# Editing an antibody Fv against phosphocarrier protein HPr

The starting design is an antibody Fv modelled against a helical patch and neighbouring loops of phosphocarrier protein HPr. Every structure and change in binding described here is computed, not measured.

Target: MSEAKFVVSHPAGLHARPASVFVKTCNTFPCDIKVKNVTTNSATVNAKSVLAVLTLGVDSGHEILVTANGDREGEVLTAIKDLIDTNFGESA

Starting design: VH: EVQLVESGGGLVQPGGSLRLSCAASGFLSSHSVINWVRQAPGKGLEWVSWIYLGADIIYYADSVKGRFTISRDNAKNSLSLQMNSLRDEDTAVYYCARIDTRIQLGGMDVWGQGTTVTVSS VL: DIQMTQSPSSVSASVGDRVTITCRASQGIDFALAWYQQKPGKAPKFLIYAASTLASGVPSRFSGSGSGTDFTLTISSLQPEDFATYYCLQLYGDPLTFGGGTKVEIK

Backbone model:
């Protein structure tokens, strides 16, 4: 199991297209991936479900905890960091 | 207080097409996910598709993917389900149902009364 | 896909009985489970979400429990209006999947 915290800086947080991109990225990996909104102390949800991620209420500036467990778990955290650093593929 | 009303059901031959509508009365927040759920005669509930109103993200069940298309008409506060290449197994009552994503782990809390689709030779 | 197995498929009970319905997921779904009640010719009615939280207006004789793979809906004292079919729904992953239903019938 590998985990890391990330600050989501995208103006939309994880509410609209960023949520879809986040979930799509998580779905490219075979391991179990979960996510929690640390800022609001949310429940932990399936990071591979758009519906579940939307319920976290992640606004811009919120911190999330991503947990990956299984094959290629370390690559997940690198991929999530890259998404956030490239503003979810918008204006690098 | 949101209410949903489905319409557009009817009798159609296999291979035919039909367009269902889900009309909302009251405000549908951009935090809403609107689902289509169907129930064949004497059978259980089966999820068909959803649309997230915040970003028009759409998912379909494998059994309908490529044949059904969900679309949105903001001016009429309604959604459509275009059903093409209909099969006998698509015969069902079709419901639309709302999930409010502001509720953590919330379910389908508002349902329409359903519209009946019959696919028969 | 996550399979939801409900048991029993039907139960005969008398008014006042305690009724227990189970739902088992084919993989862990944490607390992402809802319960619905459906009467013939009617749309499903929202009962419980997040495994154990009662929806607005639902009588306190209904309760939900469980997490992970095993979930239970309990009606502590069955009333005449509770004869219906009950469905669980997992909201952990796509596609969303319902259990096969449990019909509660009068004995």

Binder residues carry H: for heavy chain or L: for light chain, and target residues have no prefix. Numbering runs sequentially along each chain, without an antibody scheme.

The centre of the interface is hydrophobic. H:V33, H:I99 and L:L96 surround the target's L51, while H:W50, H:I57 and H:Y59 cover V50, and H:Y52 and H:T101 meet L54. Around it, H:Y52 hydrogen-bonds to the backbone of H15, H:Q104 to that of A43, and the L:Y92 backbone to N46. L:D30 forms a salt bridge with K34.

Each mutant is compared with the reference, the best design so far.

## H:Q104P, H:D109W and L:D30S

What happens with proline and tryptophan in CDR-H3 and serine in CDR-L1? The mutant underperforms in silico and is dropped. Proline cannot make glutamine's hydrogen bond to A43 and also leaves S42. Serine trades the K34 salt bridge for a bond to the T44 backbone, while H:109 makes no lasting contact either way. The losses probably outweigh new packing elsewhere on A43 and V45.

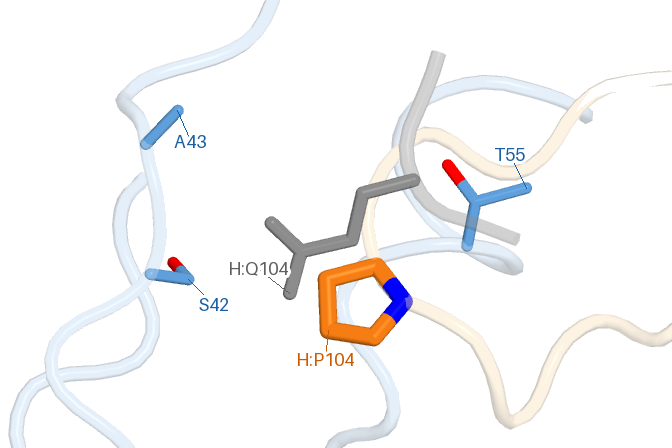
H:Q104P beside S42, A43 and T55, with the old side chain gray, the new one orange and target residues blue. Here and below, any dashes link polar atoms that lie close in one sampled model; a bond that most other predictions lack is treated as absent in the text.

## H:Y52R, H:T101S and H:I103T

How does arginine at H:52 fare alongside two smaller CDR-H3 residues? The set is predicted to be severely damaging and is discarded. The original residues met H15, L54 and, faintly, T55. The mutant cannot be placed reliably on the target, so there are no new contacts to interpret.

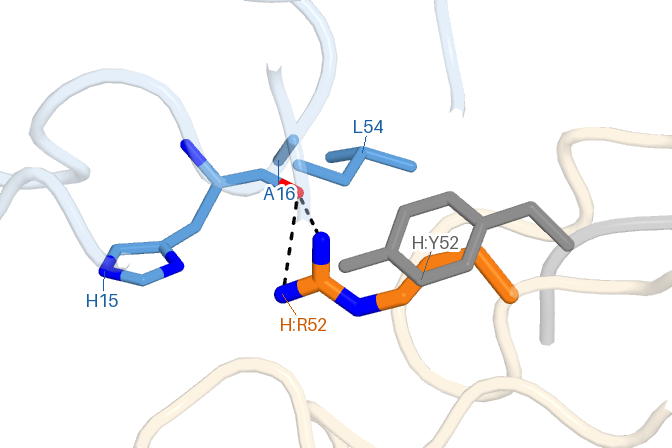
H:Y52R with target residues H15, A16 and L54.

## H:Y52F and H:G54A

What if CDR-H2 loses a hydroxyl and gains a methyl? The pair is predicted to be harmless but no improvement, so the reference stands. Phenylalanine keeps L54 and gives up H15, and alanine loses glycine's faint touch on A16. New CDR-H3 contacts with T55 may compensate.

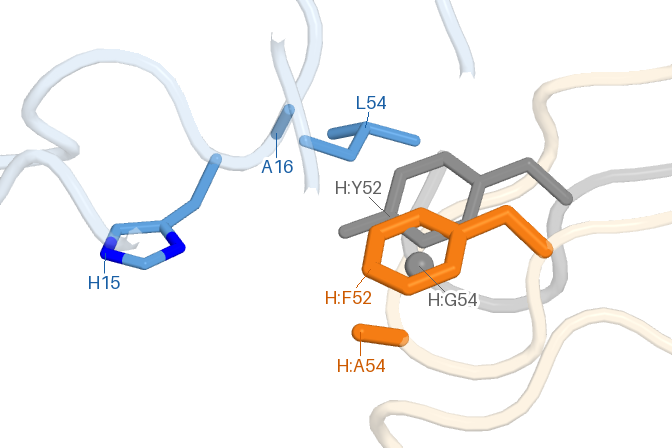
H:Y52F and H:G54A near H15, A16 and L54.

## L:D30E

Does lengthening an acidic side chain by one methylene matter? This edit is expected to enhance affinity greatly, and the mutant becomes the reference. Glutamate retains the K34 salt bridge and also lies against T44, suggesting that extra reach lets it serve both partners. In this model, H:Y52 bonds to the backbone of A16.

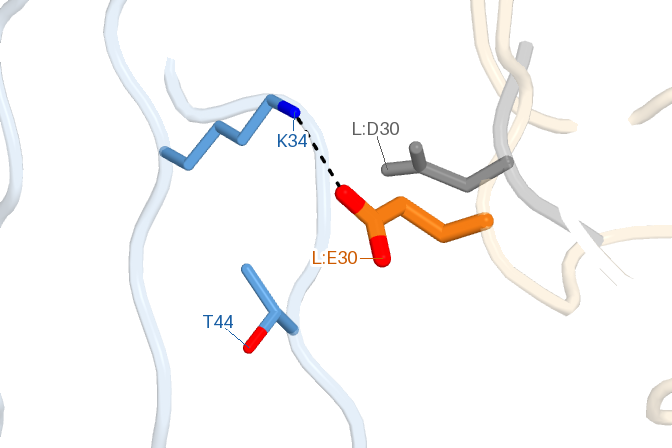
L:D30E beside K34 and T44.

## H:L105N

Can a polar amide replace leucine in CDR-H3? Here it is predicted to be harmful and is not kept. Leucine grazed A43, V45 and T55, whereas asparagine grazes only A43 and V45. Farther away, H:Y52 releases A16 and H:I57 leaves S20, which may matter more than added packing on V50 and L51.

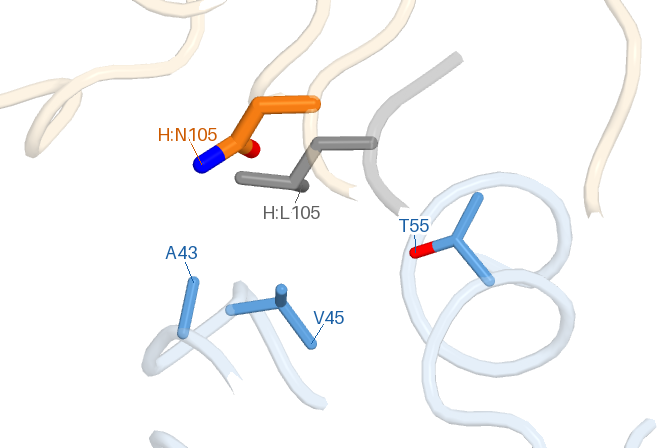
H:L105N near A43, V45 and T55.

## H:V33Y

What does a large aromatic do in the hydrophobic centre? It is expected to reduce affinity, so valine stays. Tyrosine keeps valine's contact with L51 and adds a hydrogen bond to its backbone, and L:L91 now meets L51 too. These gains do not explain the decline.

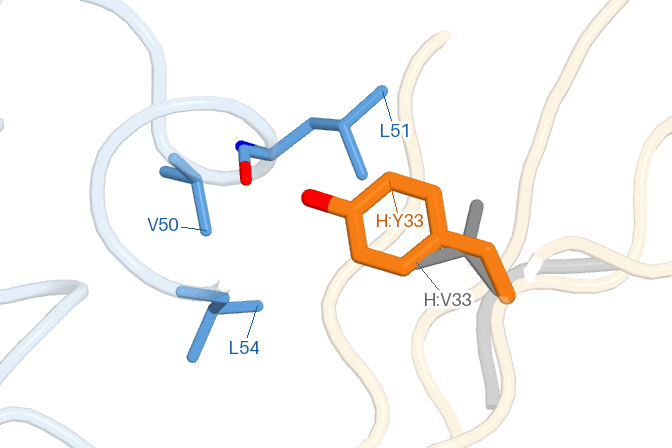
H:V33Y with V50, L51 and L54.

## H:A55G and L:E30D

What follows from trimming a carbon at each of these positions? The mutant underperforms in silico and is set aside. Glycine loosens alanine's contact with A16, and the neighbouring CDR-H2 contacts rearrange. Aspartate keeps the K34 salt bridge but loses T44, consistent with length mattering as well as charge, though either edit could contribute.

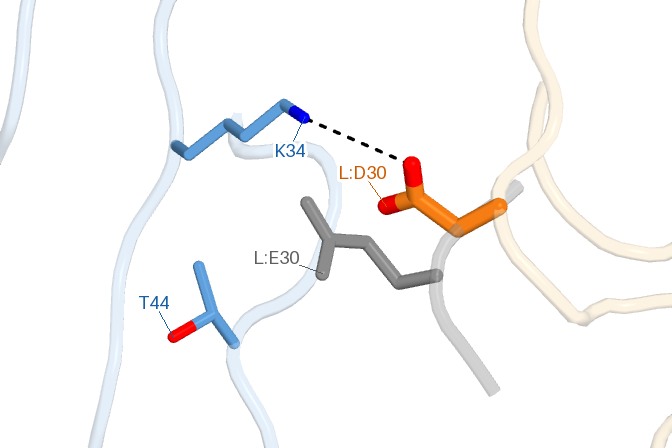
L:E30D beside K34 and T44.

## H:L105H

How does an imidazole ring compare with leucine? Histidine is predicted to be very harmful, and the reference holds. It brushes A43, T44 and V45, where leucine brushed A43, V45 and T55. Its neighbours gain contacts with T55, but CDR-H2 loses contacts with A16 and S20, so a shift across the interface may be responsible.

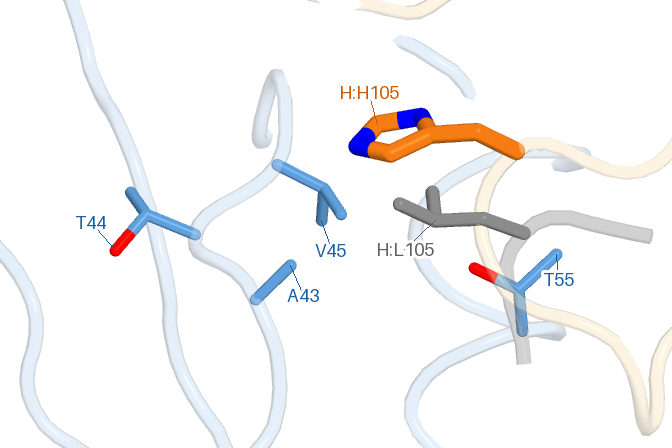
H:L105H among A43, T44, V45 and T55.

## H:I103S and L:Y92T

Do small hydroxyl side chains suit the two CDR3 loops? Together they are expected to reduce affinity sharply, and neither is retained. H:103 remains at the fringe of T55. L:92 loses its packing on V45 and N46, and its backbone bond moves from N46 to S49. Removing the ring's broad surface is a plausible cost.

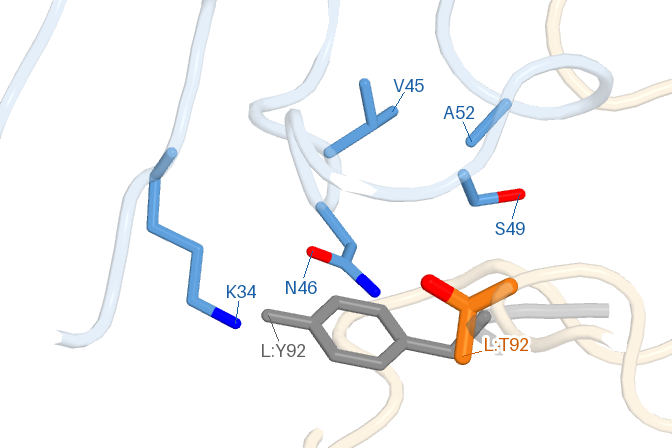
L:Y92T with K34, V45, N46, S49 and A52.

## H:I99Y, H:T101H and L:Y92Q

What if CDR-H3 gains rings while CDR-L3 loses one? This mutant underperforms badly in silico and goes no further. The replaced residues rested on L51, L54, V45 and N46. No dependable binding geometry emerges afterwards, so the loss cannot be traced to a particular contact.

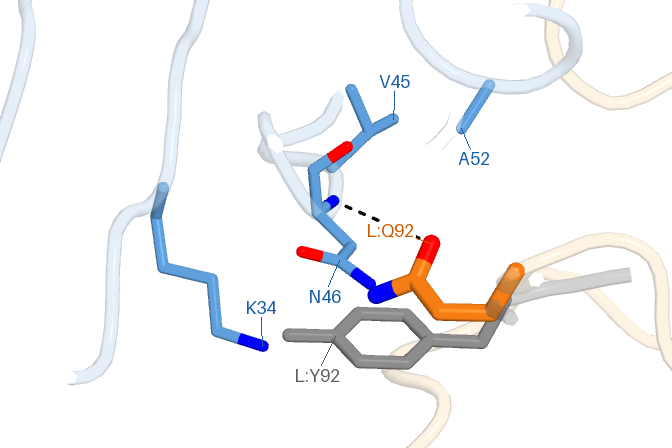
L:Y92Q with K34, V45, N46 and A52.

## H:T101S and H:L105I

How much do two conservative swaps change? They are predicted to be highly damaging and are left behind. Serine still meets L54, as threonine did, and isoleucine sits more closely on A43 and V45 than leucine, losing only a faint touch on T55. The contacts leave so large a drop unexplained.

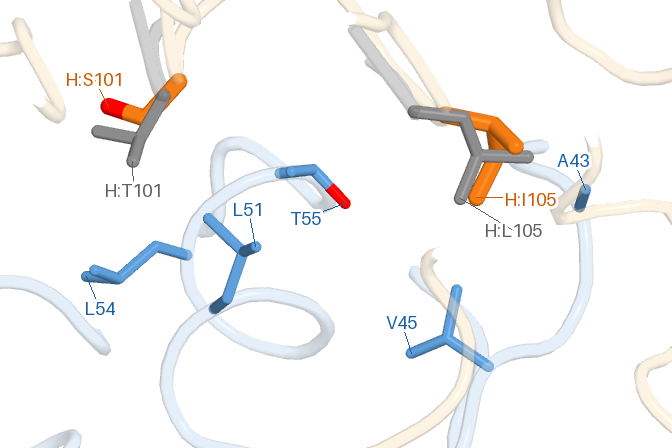
H:L105I and H:T101S near A43, V45, L51, L54 and T55.

## H:Y52D and H:G54R

What comes of placing opposite charges in CDR-H2? The pair is expected to reduce affinity and is rejected. Aspartate stays on L54 but loses tyrosine's packing and hydrogen bond at A16. Arginine reaches H15, where glycine only skimmed A16. A charge beside hydrophobic L54 is probably a poor substitute for a ring.

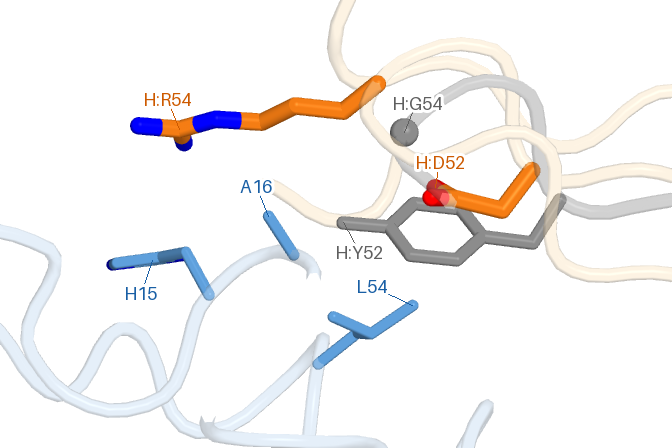
H:Y52D and H:G54R beside H15, A16 and L54.

## H:I103L, L:F31S and L:G93T

What is the effect of editing three loops at once? The combination outperforms the reference in silico and replaces it. The edited residues stay peripheral: H:103 still skims T55, L:S31 newly brushes A43, and L:T93 brushes S49 as well as N46.

The benefit may be indirect, since H:W50 gains packing on L51, H:T101 gains it on T55, and H:Q104 hydrogen-bonds to T40. No single edit can take the credit.

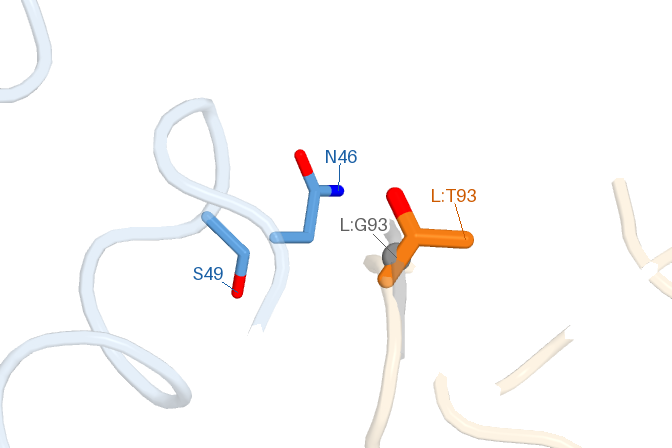
L:G93T near N46 and S49.

## H:V33I

Is there room for one more carbon at H:33? Isoleucine is predicted to be tolerated, without enough benefit to be adopted. It rests on L51 as valine did. L:L91 gains contact with L51 while H:I99 loses it, apparently an even exchange.

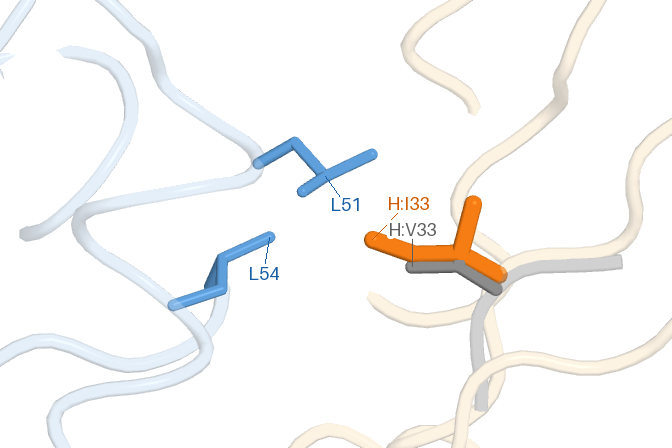
H:V33I beside L51 and L54.

## H:L105F and H:G106S

How does CDR-H3 respond to larger residues at adjacent positions? The mutant underperforms by a wide margin in silico and is dropped. In the current reference, H:L105 lies against A43 and V45 and shares a backbone-to-backbone hydrogen bond with T55. Phenylalanine keeps the packing but loses that bond, and serine loses glycine's light touch on T55. L:E30 also packs less against K34. Added bulk or lost glycine flexibility may distort the loop.

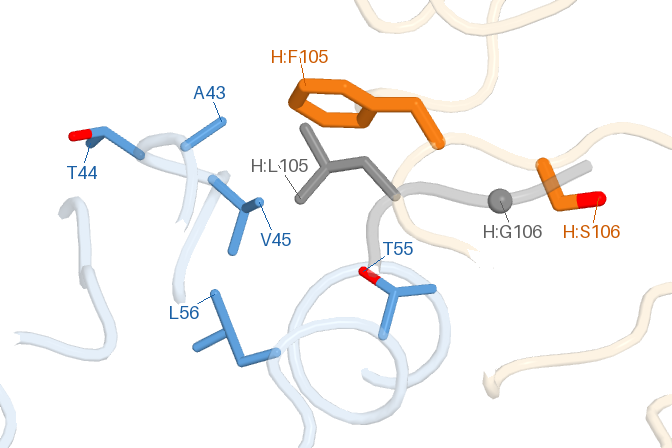
H:L105F and H:G106S with A43, T44, V45, T55 and L56.

## H:L105N and L:A32S

What does asparagine at H:105 do in this reference, paired with serine in CDR-L1? The pair is predicted to be advantageous, and both edits carry forward. Asparagine gives up leucine's packing on V45, keeps A43 and the T55 backbone bond, and adds a hydrogen bond to the A43 backbone. Serine edges up to T44 and V45, where alanine made no stable contact, while H:Q104 loses a bond to L56.

H:L105N alone underperformed earlier, so its value seems to depend on the serine, the intervening edits or both.

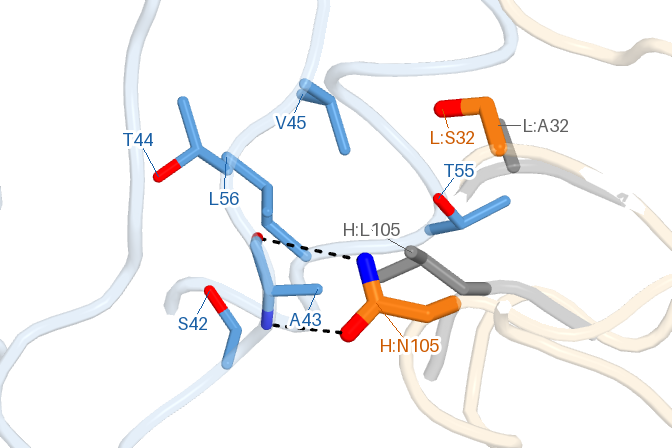
H:L105N and L:A32S among S42, A43, T44, V45, T55 and L56.

## H:Q104T, H:N105M and L:E30D

What if both CDR-H3 amides are replaced and the light-chain acid is shortened? These edits are expected to reduce affinity greatly, and none is kept. Threonine leaves T40 and S42 for T55. Methionine covers A43 and V45 but lacks the hydrogen bond to A43, and aspartate holds K34 without T44. Together they probably loosen the hold on the T40–T44 stretch.

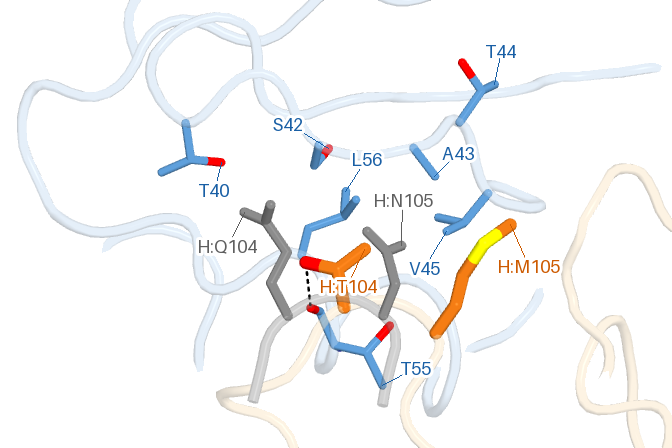
H:Q104T and H:N105M near T40, S42, A43, V45 and T55.

## H:I99L and L:T93Q

Do different branching at H:99 and a longer side chain at L:93 make a difference? The pair is predicted to be harmless but brings no gain, leaving the reference unchanged. Leucine takes over isoleucine's contact with L51, and glutamine skims N46 and S49 as threonine did. H:T101 loses its packing on T55 with no evident net cost.

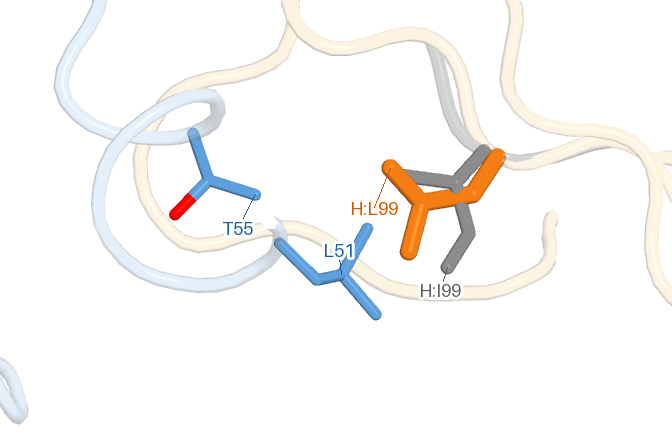
H:I99L beside L51 and T55.

## The resulting design and what HPr favors

The best design carries H:I103L, H:L105N, L:D30E, L:F31S, L:A32S and L:G93T. It far outperforms the start in silico, and its interface is modelled with confidence.

Final design: VH: EVQLVESGGGLVQPGGSLRLSCAASGFLSSHSVINWVRQAPGKGLEWVSWIYLGADIIYYADSVKGRFTISRDNAKNSLSLQMNSLRDEDTAVYYCARIDTRLQNGGMDVWGQGTTVTVSS VL: DIQMTQSPSSVSASVGDRVTITCRASQGIESSLAWYQQKPGKAPKFLIYAASTLASGVPSRFSGSGSGTDFTLTISSLQPEDFATYYCLQLYTDPLTFGGGTKVEIK

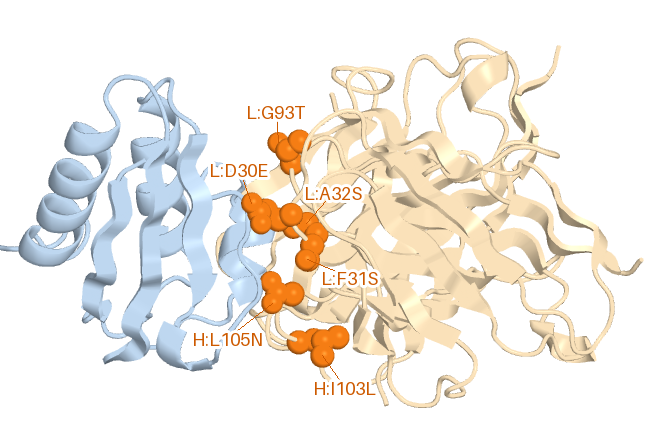
The whole final complex, with the target pale blue, the binder pale orange and side chains that differ from the start as orange spheres.

At the centre, the predictions favor aliphatic side chains around L51, supplied by H:V33, H:I99 and L:L96, with H:W50 and H:I57 covering V50 and H:T101 against L54 and T55. They also favor an aromatic ring at H:52 against L54 and tyrosine at L:92 against N46, although those positions changed only alongside others.

At the polar rim, the clearest predicted preference is glutamate at L:30, long enough to pair with K34 and reach T44. The best design also uses the amides of H:Q104 and H:N105 to hydrogen-bond with T40 and the A43 backbone, with asparagine favored only in its final surroundings.

The predictions argue against tyrosine at H:33 and histidine at H:105. With less certainty about the individual edits, they also disfavor combinations that put a charge at H:52, shrink H:T101 to serine, remove the L:Y92 ring, shorten L:E30 or break the backbone bond between H:105 and T55.